# Substitutions in a minibinder against a Bacillota nucleotidyltransferase domain protein

Target sequence: MIQQKHIIKCNLSDAIIRDMEAIAKRYPIRKIVLFGSRARGDNRINSDIDIAIYTFSDFDCNNEGGFVSEIEDINTLLKFDIVFMNDVNDSKLISNINRDGVVIYERL

Starting binder sequence: SIVARQEQGLLAEVQLLAEKWLGEIREAKARGLNPDKVRQEGLDFLRDLAENLAKKRAKMKANGTYTPAPLRMVQNVQANIDAYIEEVKAQ

In silico complex, binder last:
């Protein structure tokens, strides 16, 4: 199992991270990257949880629906903002995620 | 029980988040600053939490899992959020 390279102590609870890892293991997920204000460390306490999802090639629309549903069922009242990187054409967003992102789950 | 642990987790989260907003309001007052902006931001946030709880409730109803224990959990968490909304208004 791959542990994330930089765990942010103050910005995302360990319980949420563990739940995301457990969910990701059951889907063709290659990597989950926290981005946005929580990754930069300039978030408000109420900021959304912004995550970028990198998938393997066998990830399909049924997987996407199931994965999103399980992420949104995590025991928190904070809102997830989920971005699937295969669907992103915005080079600025991709660059920001690559610059600021914190890997919270990665499969070899 | 699983539902009891879920309830405790959500109540703890609401308390943590609401108490940080109450702390920011108190700090603004202690510094002689007008707390109105911070108070309104805290109210907007707590109302967003209530909306997210309502979305979870709707999903439970849609998928047939809104049974008596989850129902009571949602009611208790909603009441807790509402109490904090009133506390923030009173600051």
């Amino acid at each position: 199992m791959i542990q994330q390279k930089h765990i942010i102590k103050c910005n995302l609870s360990d319980a949420i991270i563990r739940d995301m890892e457990a969910i990701a293991k059951r889907y063709p997920i290659r990597k989950i990257v926290l981005f946005g204000s929580r990754a930069r460390g300039d978030n408000r306490i109420n900021s959304d949880i912004d995550i970028a999802i990198y998938t393997f090639s066998d990830f399909d629309c049924n997987n996407e629906g199931g994965f999103v549903s399980e992420i949104e069922d995590i025991n928190t009242l904070l809102k997830f903002d989920i971005v699937f990187m295969n669907d992103v054409n915005d080079s600025k967003l991709i660059s920001n995620i690559n610059r600021d992102g914190v890997v919270i789950y990665e499969r070899l | 029980s699983i539902v009891a642990r879920q309830e405790q987790g959500l109540l703890a989260e609401v308390q943590l988040l609401a108490e940080k907003w109450l702390g920011e309001i108190r700090e603004a007052k202690a510094r002689g600053l007008n707390p109105d902006k911070v108070r309104q931001e805290g109210l907007d946030f707590l109302r967003d939490l209530a909306e997210n709880l309502a979305k979870k409730r709707a999903k439970m109803k849609a998928n047939g899992t809104y049974t008596p224990a989850p129902l009571r959990m949602v009611q208790n968490v909603q009441a807790n959020i509402d109490a904090y909304i009133e506390e923030v208004k009173a600051q």

The target is a polymerase beta nucleotidyltransferase domain-containing protein from Bacillota. The site comprises two target loop segments, R44 to N46 and I74 to K79, and the helical target residues S69, E72 and D73. The 91-residue minibinder meets this surface with its helices 1 and 2.

All structures and effects on binding are a prediction model's plausible estimates, not measurements. Each trial alters the incumbent, the best design so far, and is compared with it. Residues belong to the binder unless labelled as the target's.

## 1. V14N

V14N is predicted to give a looser binder than the starting design. On helix 1, V14 only grazes target L77, whereas N14 rests against it. E13 also gains contact with that leucine, but L53 and K56 lose theirs, and W21 leaves target I45. A polar amide may be a poor neighbour for the hydrophobic group around the leucine.

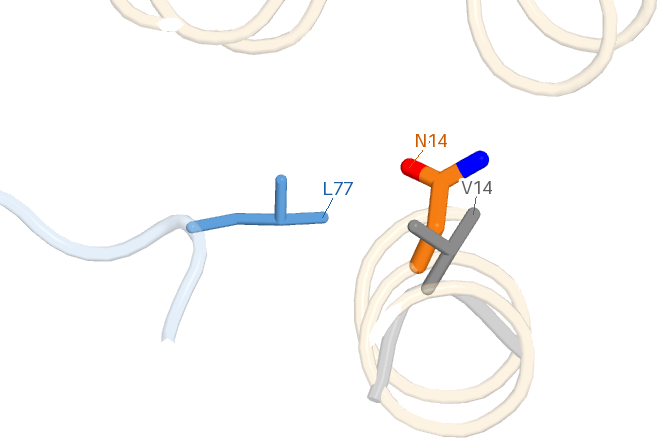
V14N beside target L77, with the old side chain in gray, the new one in orange and target residues in blue. Each close-up shows one of several predicted models, with close polar atoms joined by dashes; only those that persist from model to model count as bonds in the text.

## 2. Q6T+F45N

If Q6T+F45N is made, binding is expected to be poorer. On helix 1, Q6 lies against target N75 and forms a backbone hydrogen bond with it, while the shorter T6 scarcely reaches it. On helix 2, N45 keeps the contact F45 has with target N46. W21 loses target I45. Either substitution could account for the decline.

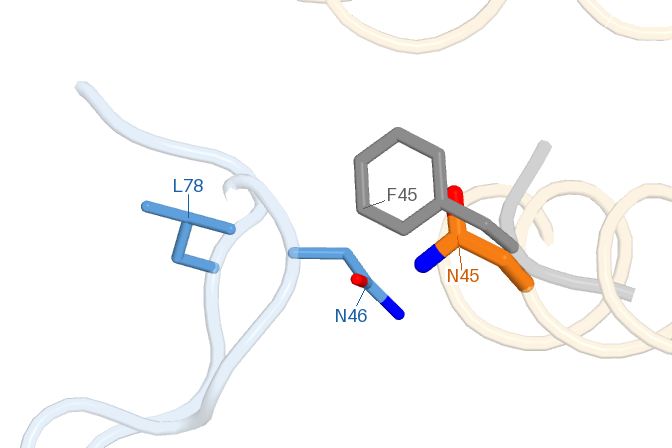
F45N with target N46 and L78.

## 3. K56L

Our model suggests that K56L severely hinders recognition of the target. From helix 2, K56 hydrogen bonds to the backbone of target E72, I74 and T76 and leans on target L77. Leucine has no amino group to offer those carbonyls and makes no lasting contact. K59 also loses its hydrogen bonds to target S69, suggesting that K56 anchors this stretch of helix.

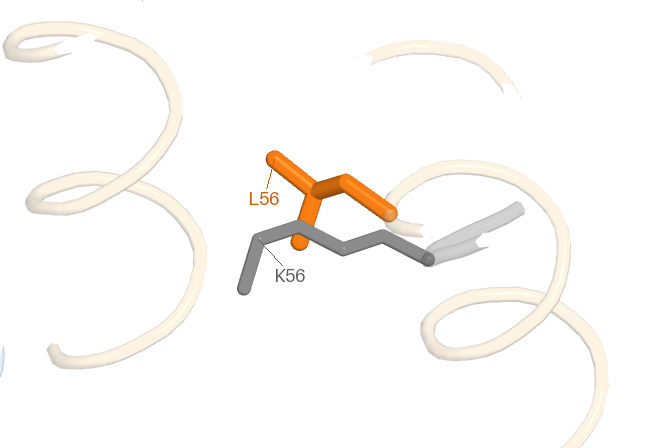
K56L, with the old binder laid onto the new pose and no target residue near enough to draw.

## 4. E13A

E13A is expected to lower affinity sharply. E13, on helix 1, hydrogen bonds to target T76 and the backbone of target L77. Alanine lacks the carboxylate that accepts these bonds. The variant cannot be placed reliably on the target, so their loss is only an inferred cause.

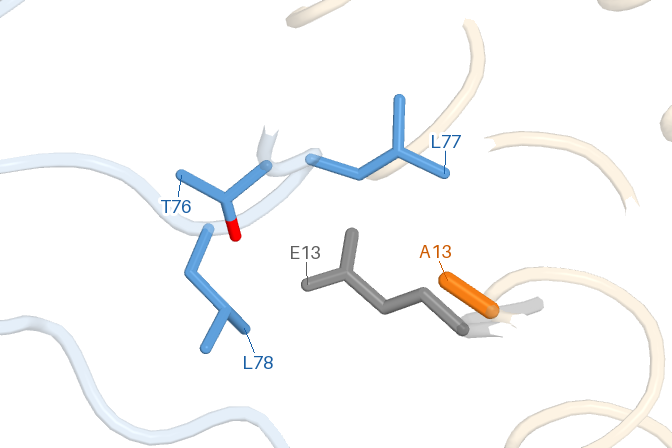
E13A with target T76, L77 and L78.

## 5. Q6N+L49Y

Q6N+L49Y is predicted to give a much looser binder than the incumbent. N6 preserves the interactions of Q6 with target N75. On helix 2, L49 touches target L77, and the larger Y49 reaches target L78 as well. Elsewhere, L10 loses target L77, L16 replaces W21 against target I45, and K20 approaches the like-charged target R44. The ring may force an unfavourable shift, although its effect is not isolated.

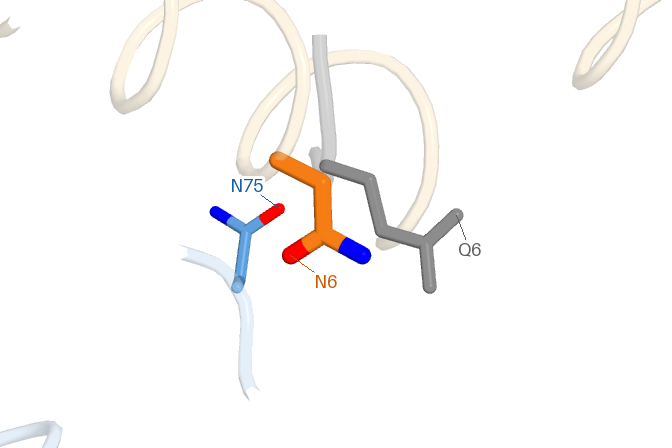
Q6N with target N75.

## 6. N63R

With N63R, binding is predicted to be better. N63, on helix 2, has no persistent partner on the target. The longer, positively charged R63 hydrogen bonds to target S69 and forms a salt bridge with target D73. K59 fits less closely against that aspartate but keeps its own salt bridge, so the added reach and charge probably explain the gain. This variant becomes the incumbent.

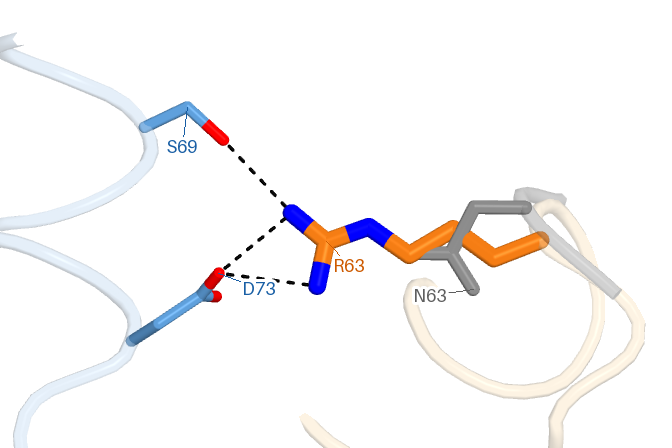
N63R with target S69 and D73.

## 7. F45A

The model suggests that F45A has little effect on recognition. In the incumbent, F45 touches target N46 and L78, while A45 retains only the asparagine contact. The aromatic ring therefore appears dispensable. The incumbent is unchanged.

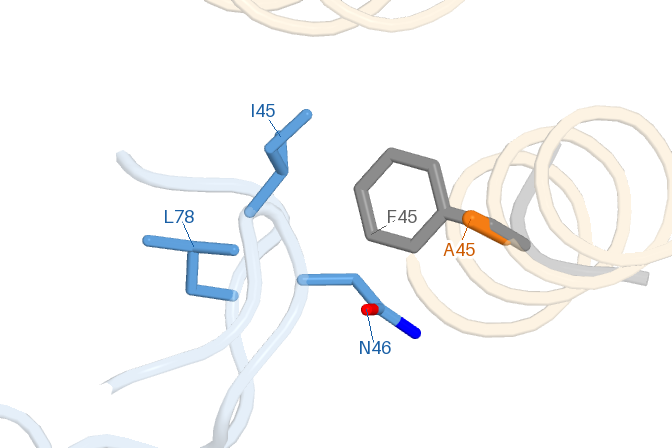
F45A with target I45, N46 and L78.

## 8. R5L+E13L

R5L+E13L is expected to lower affinity greatly. On helix 1, R5 only brushes target N75, and L5 makes no stable contact. L13 sits against target T76 and L77 but cannot reproduce the hydrogen bonds of E13. Given the result for E13A, these missing bonds are the likelier cause, though a contribution from R5L is not excluded.

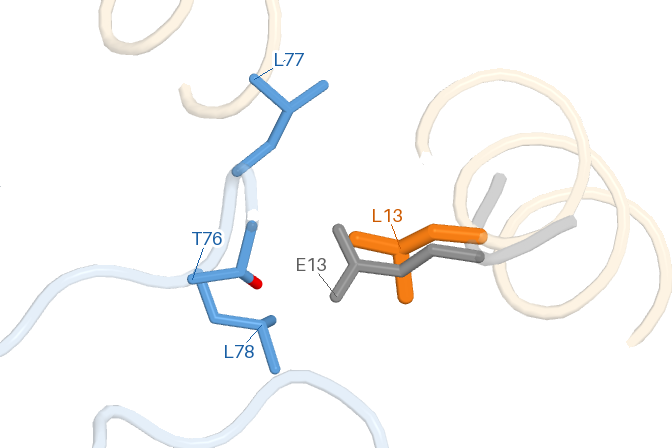
E13L with target T76, L77 and L78.

## 9. E13Y+K56L

E13Y+K56L is predicted to make binding far looser than in the incumbent. The pair removes both the carboxylate and the amino group that hydrogen bond to the target backbone between E72 and L77. No dependable pose emerges, so the new contacts are unknown. K56L is damaging alone, which leaves the separate cost of tyrosine undetermined.

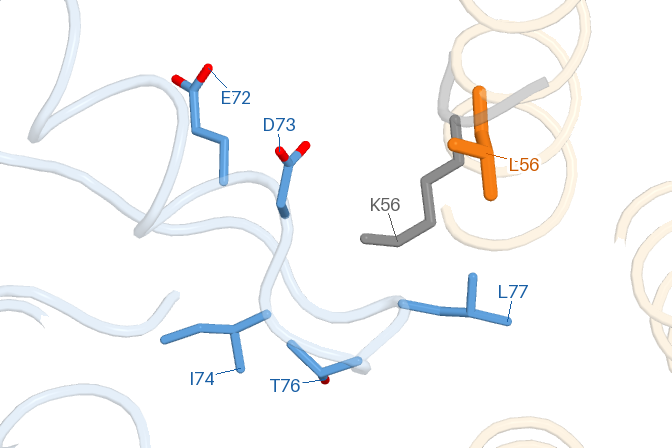
K56L, with the variant laid onto the earlier design's pose, beside target E72, D73, I74, T76 and L77.

## 10. L49V

If L49V is made, binding is expected to be much poorer. V49 still touches target L77, but its surroundings rearrange. N52 loses its hydrogen bond to that leucine's backbone, and K56 loses both its contact with the leucine and its bond to target E72. New contacts from E13 and V14 to target L77, and a salt bridge from D48 to target K79, do not compensate. The shorter, beta-branched valine may seat the loop less well for backbone bonding.

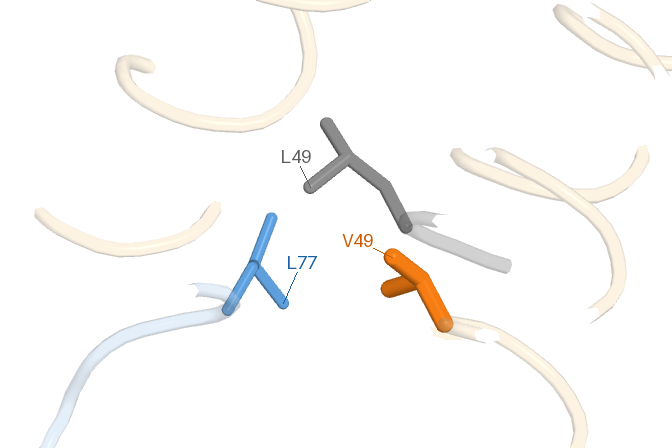
L49V with target L77.

## 11. K20T

Our model suggests that K20T leaves recognition essentially unaffected. Lysine and threonine at this helix 1 position both rest on target I45, and no other contact changes. The threonine methyl group plausibly serves as well as the lysine's aliphatic stem. The incumbent stands.

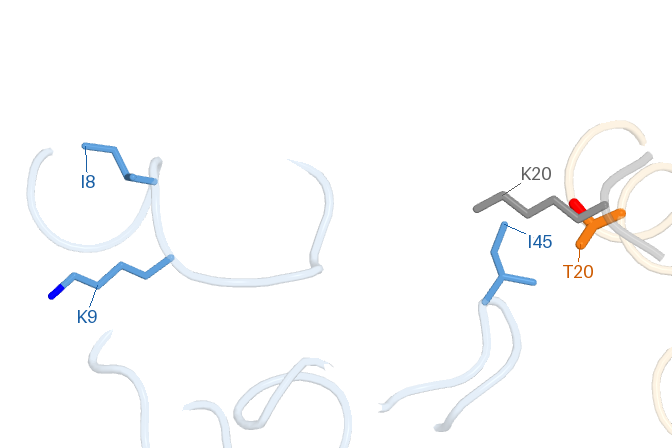
K20T with target I8, K9 and I45.

## 12. K20T+F45A

K20T+F45A is expected to raise affinity. T20 keeps the contact with target I45, while A45 stays against target N46 and gives up target L78. Each substitution is roughly neutral alone, and the contacts do not explain their joint benefit. Both join N63R in the new incumbent.

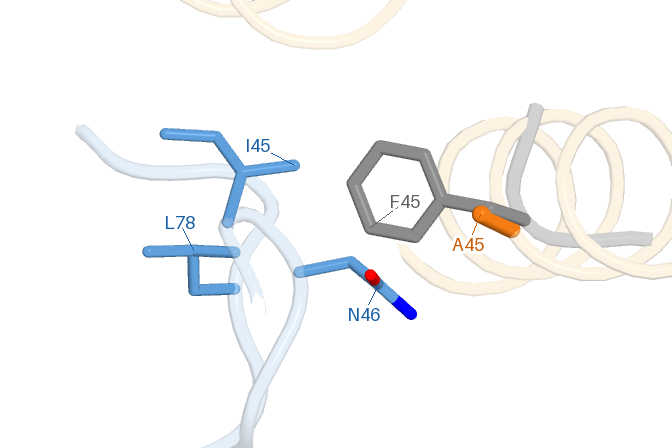
F45A in the paired variant, with target I45, N46 and L78.

## 13. N52L

N52L is predicted to make binding neither tighter nor looser. N52, on helix 2, lies against target L77 and hydrogen bonds to its backbone; L52 keeps only the nonpolar contact. Either the bond contributes little or the more hydrophobic side chain offsets its loss. The incumbent retains N52.

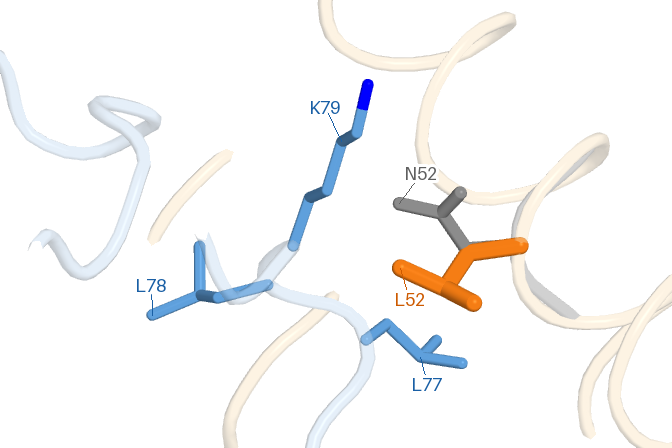
N52L with target L77, L78 and K79.

## 14. L10T+K59R

With L10T+K59R, binding is expected to be poorer. On helix 1, L10 spans target N75, T76 and L77, whereas T10 hydrogen bonds to the asparagine, touches the leucine and misses the threonine. On helix 2, R59 keeps the bonds of K59 to target S69 and D73 and adds a salt bridge to target E72, but fits less snugly against the aspartate. N52 also loses its close fit with target L77. Reduced nonpolar contact may outweigh the new polar bonds, but neither substitution is isolated.

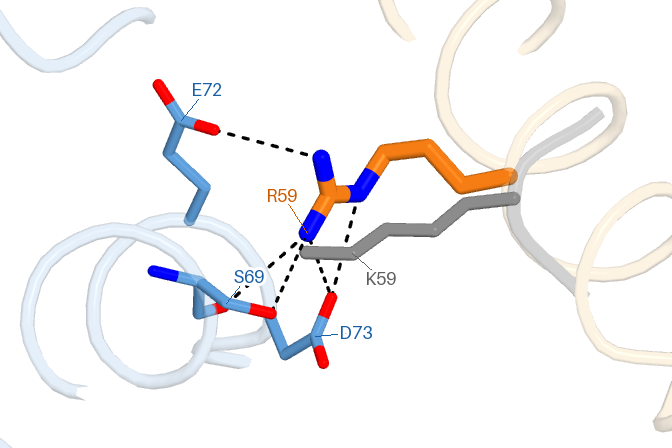
K59R with target S69, E72 and D73.

## 15. K59N

The model suggests that K59N hinders recognition. K59 hydrogen bonds to the side chain and backbone of target S69 and forms a salt bridge with target D73. N59 holds none of these contacts, and N52 sits less closely on target L77. Asparagine is probably too short for the gap, and it lacks a charge to complement the acidic helix.

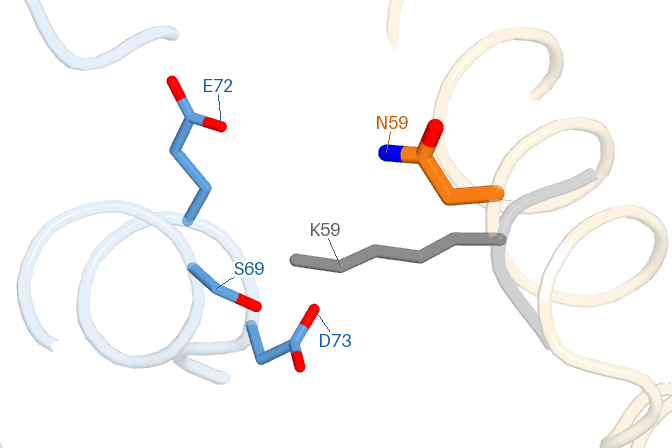
K59N with target S69, E72 and D73.

## 16. L10N+L17G

L10N+L17G is expected to lower affinity steeply. N10, like T10, hydrogen bonds to target N75 and touches target L77 but loses target T76. Further along helix 1, L17 covers target I45 and N46, while G17 hardly meets the isoleucine. W21 takes over from T20 against target I45, and K59 loses its bonds to target S69. Lost hydrophobic surface and glycine's tendency to destabilize helices may both contribute.

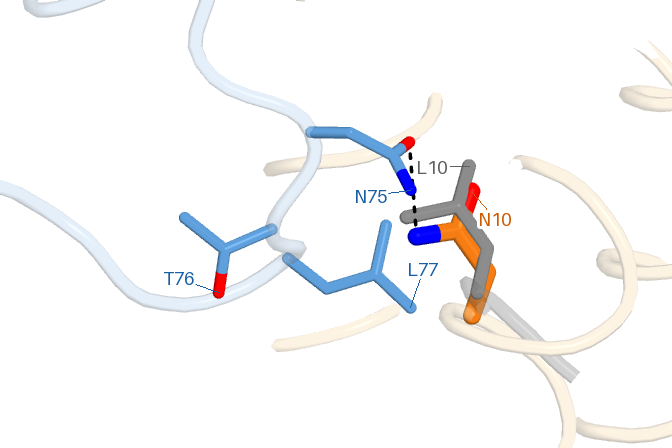
L10N with target N75, T76 and L77.

## 17. W21Y

W21Y is predicted to leave the binder about as tight as the incumbent. W21, on helix 1, now lies against target R44. Y21 does the same and adds a hydrogen bond to target N46, which may merely replace bonds to water. The incumbent keeps W21.

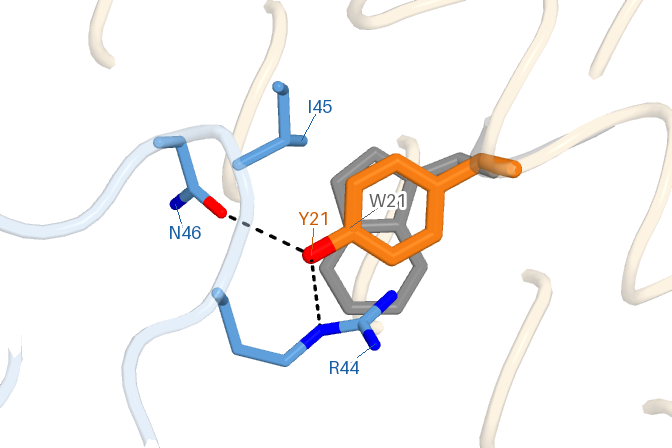
W21Y with target R44, I45 and N46.

## 18. A45N

If A45N is made, binding is expected to be poorer. N45 maintains the contact of A45 with target N46 and adds a hydrogen bond to it, so the contacts do not account for the decline. The cost of desolvating the amide, or asparagine's low helix propensity, could explain why alanine and phenylalanine appear to suit this position better.

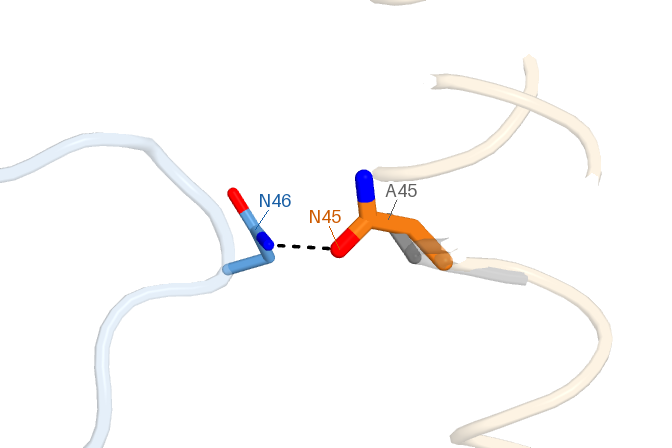
A45N with target N46.

## 19. N52L+K56N

Our model suggests that N52L+K56N strongly hinders recognition. L52 loses the backbone hydrogen bond to target L77 and only skims that residue. N56 keeps none of the contacts of K56, and both K59 and R63 lose their hydrogen bonds to target S69. Because N52L alone is neutral, K56N is the probable cause: a short polar side chain apparently cannot stand in for lysine.

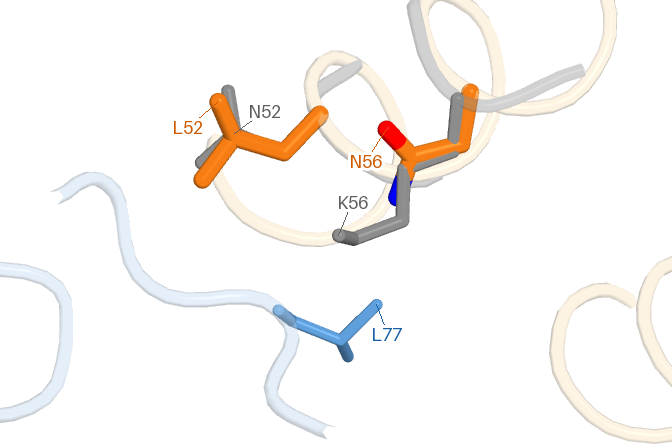
K56N and N52L beside target L77, with the old binder laid onto the new pose.

## Final design and target preferences

The best design is the starting binder with K20T+F45A+N63R. It is predicted to bind far better than the start, and its interface is modelled with confidence.

Final binder sequence: SIVARQEQGLLAEVQLLAETWLGEIREAKARGLNPDKVRQEGLDALRDLAENLAKKRAKMKARGTYTPAPLRMVQNVQANIDAYIEEVKAQ

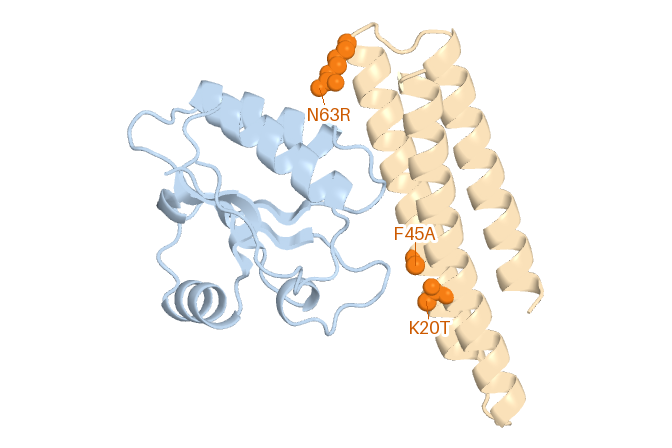
The final complex, with the target in pale blue, the binder in pale orange and side chains that differ from the start as orange spheres.

Above all, the predictions favour charged side chains that reach the target backbone between E72 and L77. E13 accepts hydrogen bonds there and K56 donates them, and every variant replacing either is predicted to bind far more weakly. Around target L77, the favoured surface is hydrophobic, formed by L10, L49 and L53. Shape appears to matter at position 49, where valine fares badly, as does a paired variant carrying tyrosine. Asparagine at position 14 is disfavoured, as are the paired variants with small polar residues at position 10. Position 52 accepts asparagine or leucine.

Opposite target S69 and D73, the predictions favour long, positively charged side chains, namely K59 and R63, over asparagine. The target loop from R44 to N46 appears more permissive. It is met by L16 and L17, by E41 in a salt bridge with target R44, and by either tryptophan or tyrosine at position 21. The small residues T20 and A45 are favoured when present together. Here the predictions argue against asparagine at position 45, despite its extra hydrogen bond, and, on the evidence of a paired variant only, against glycine at position 17.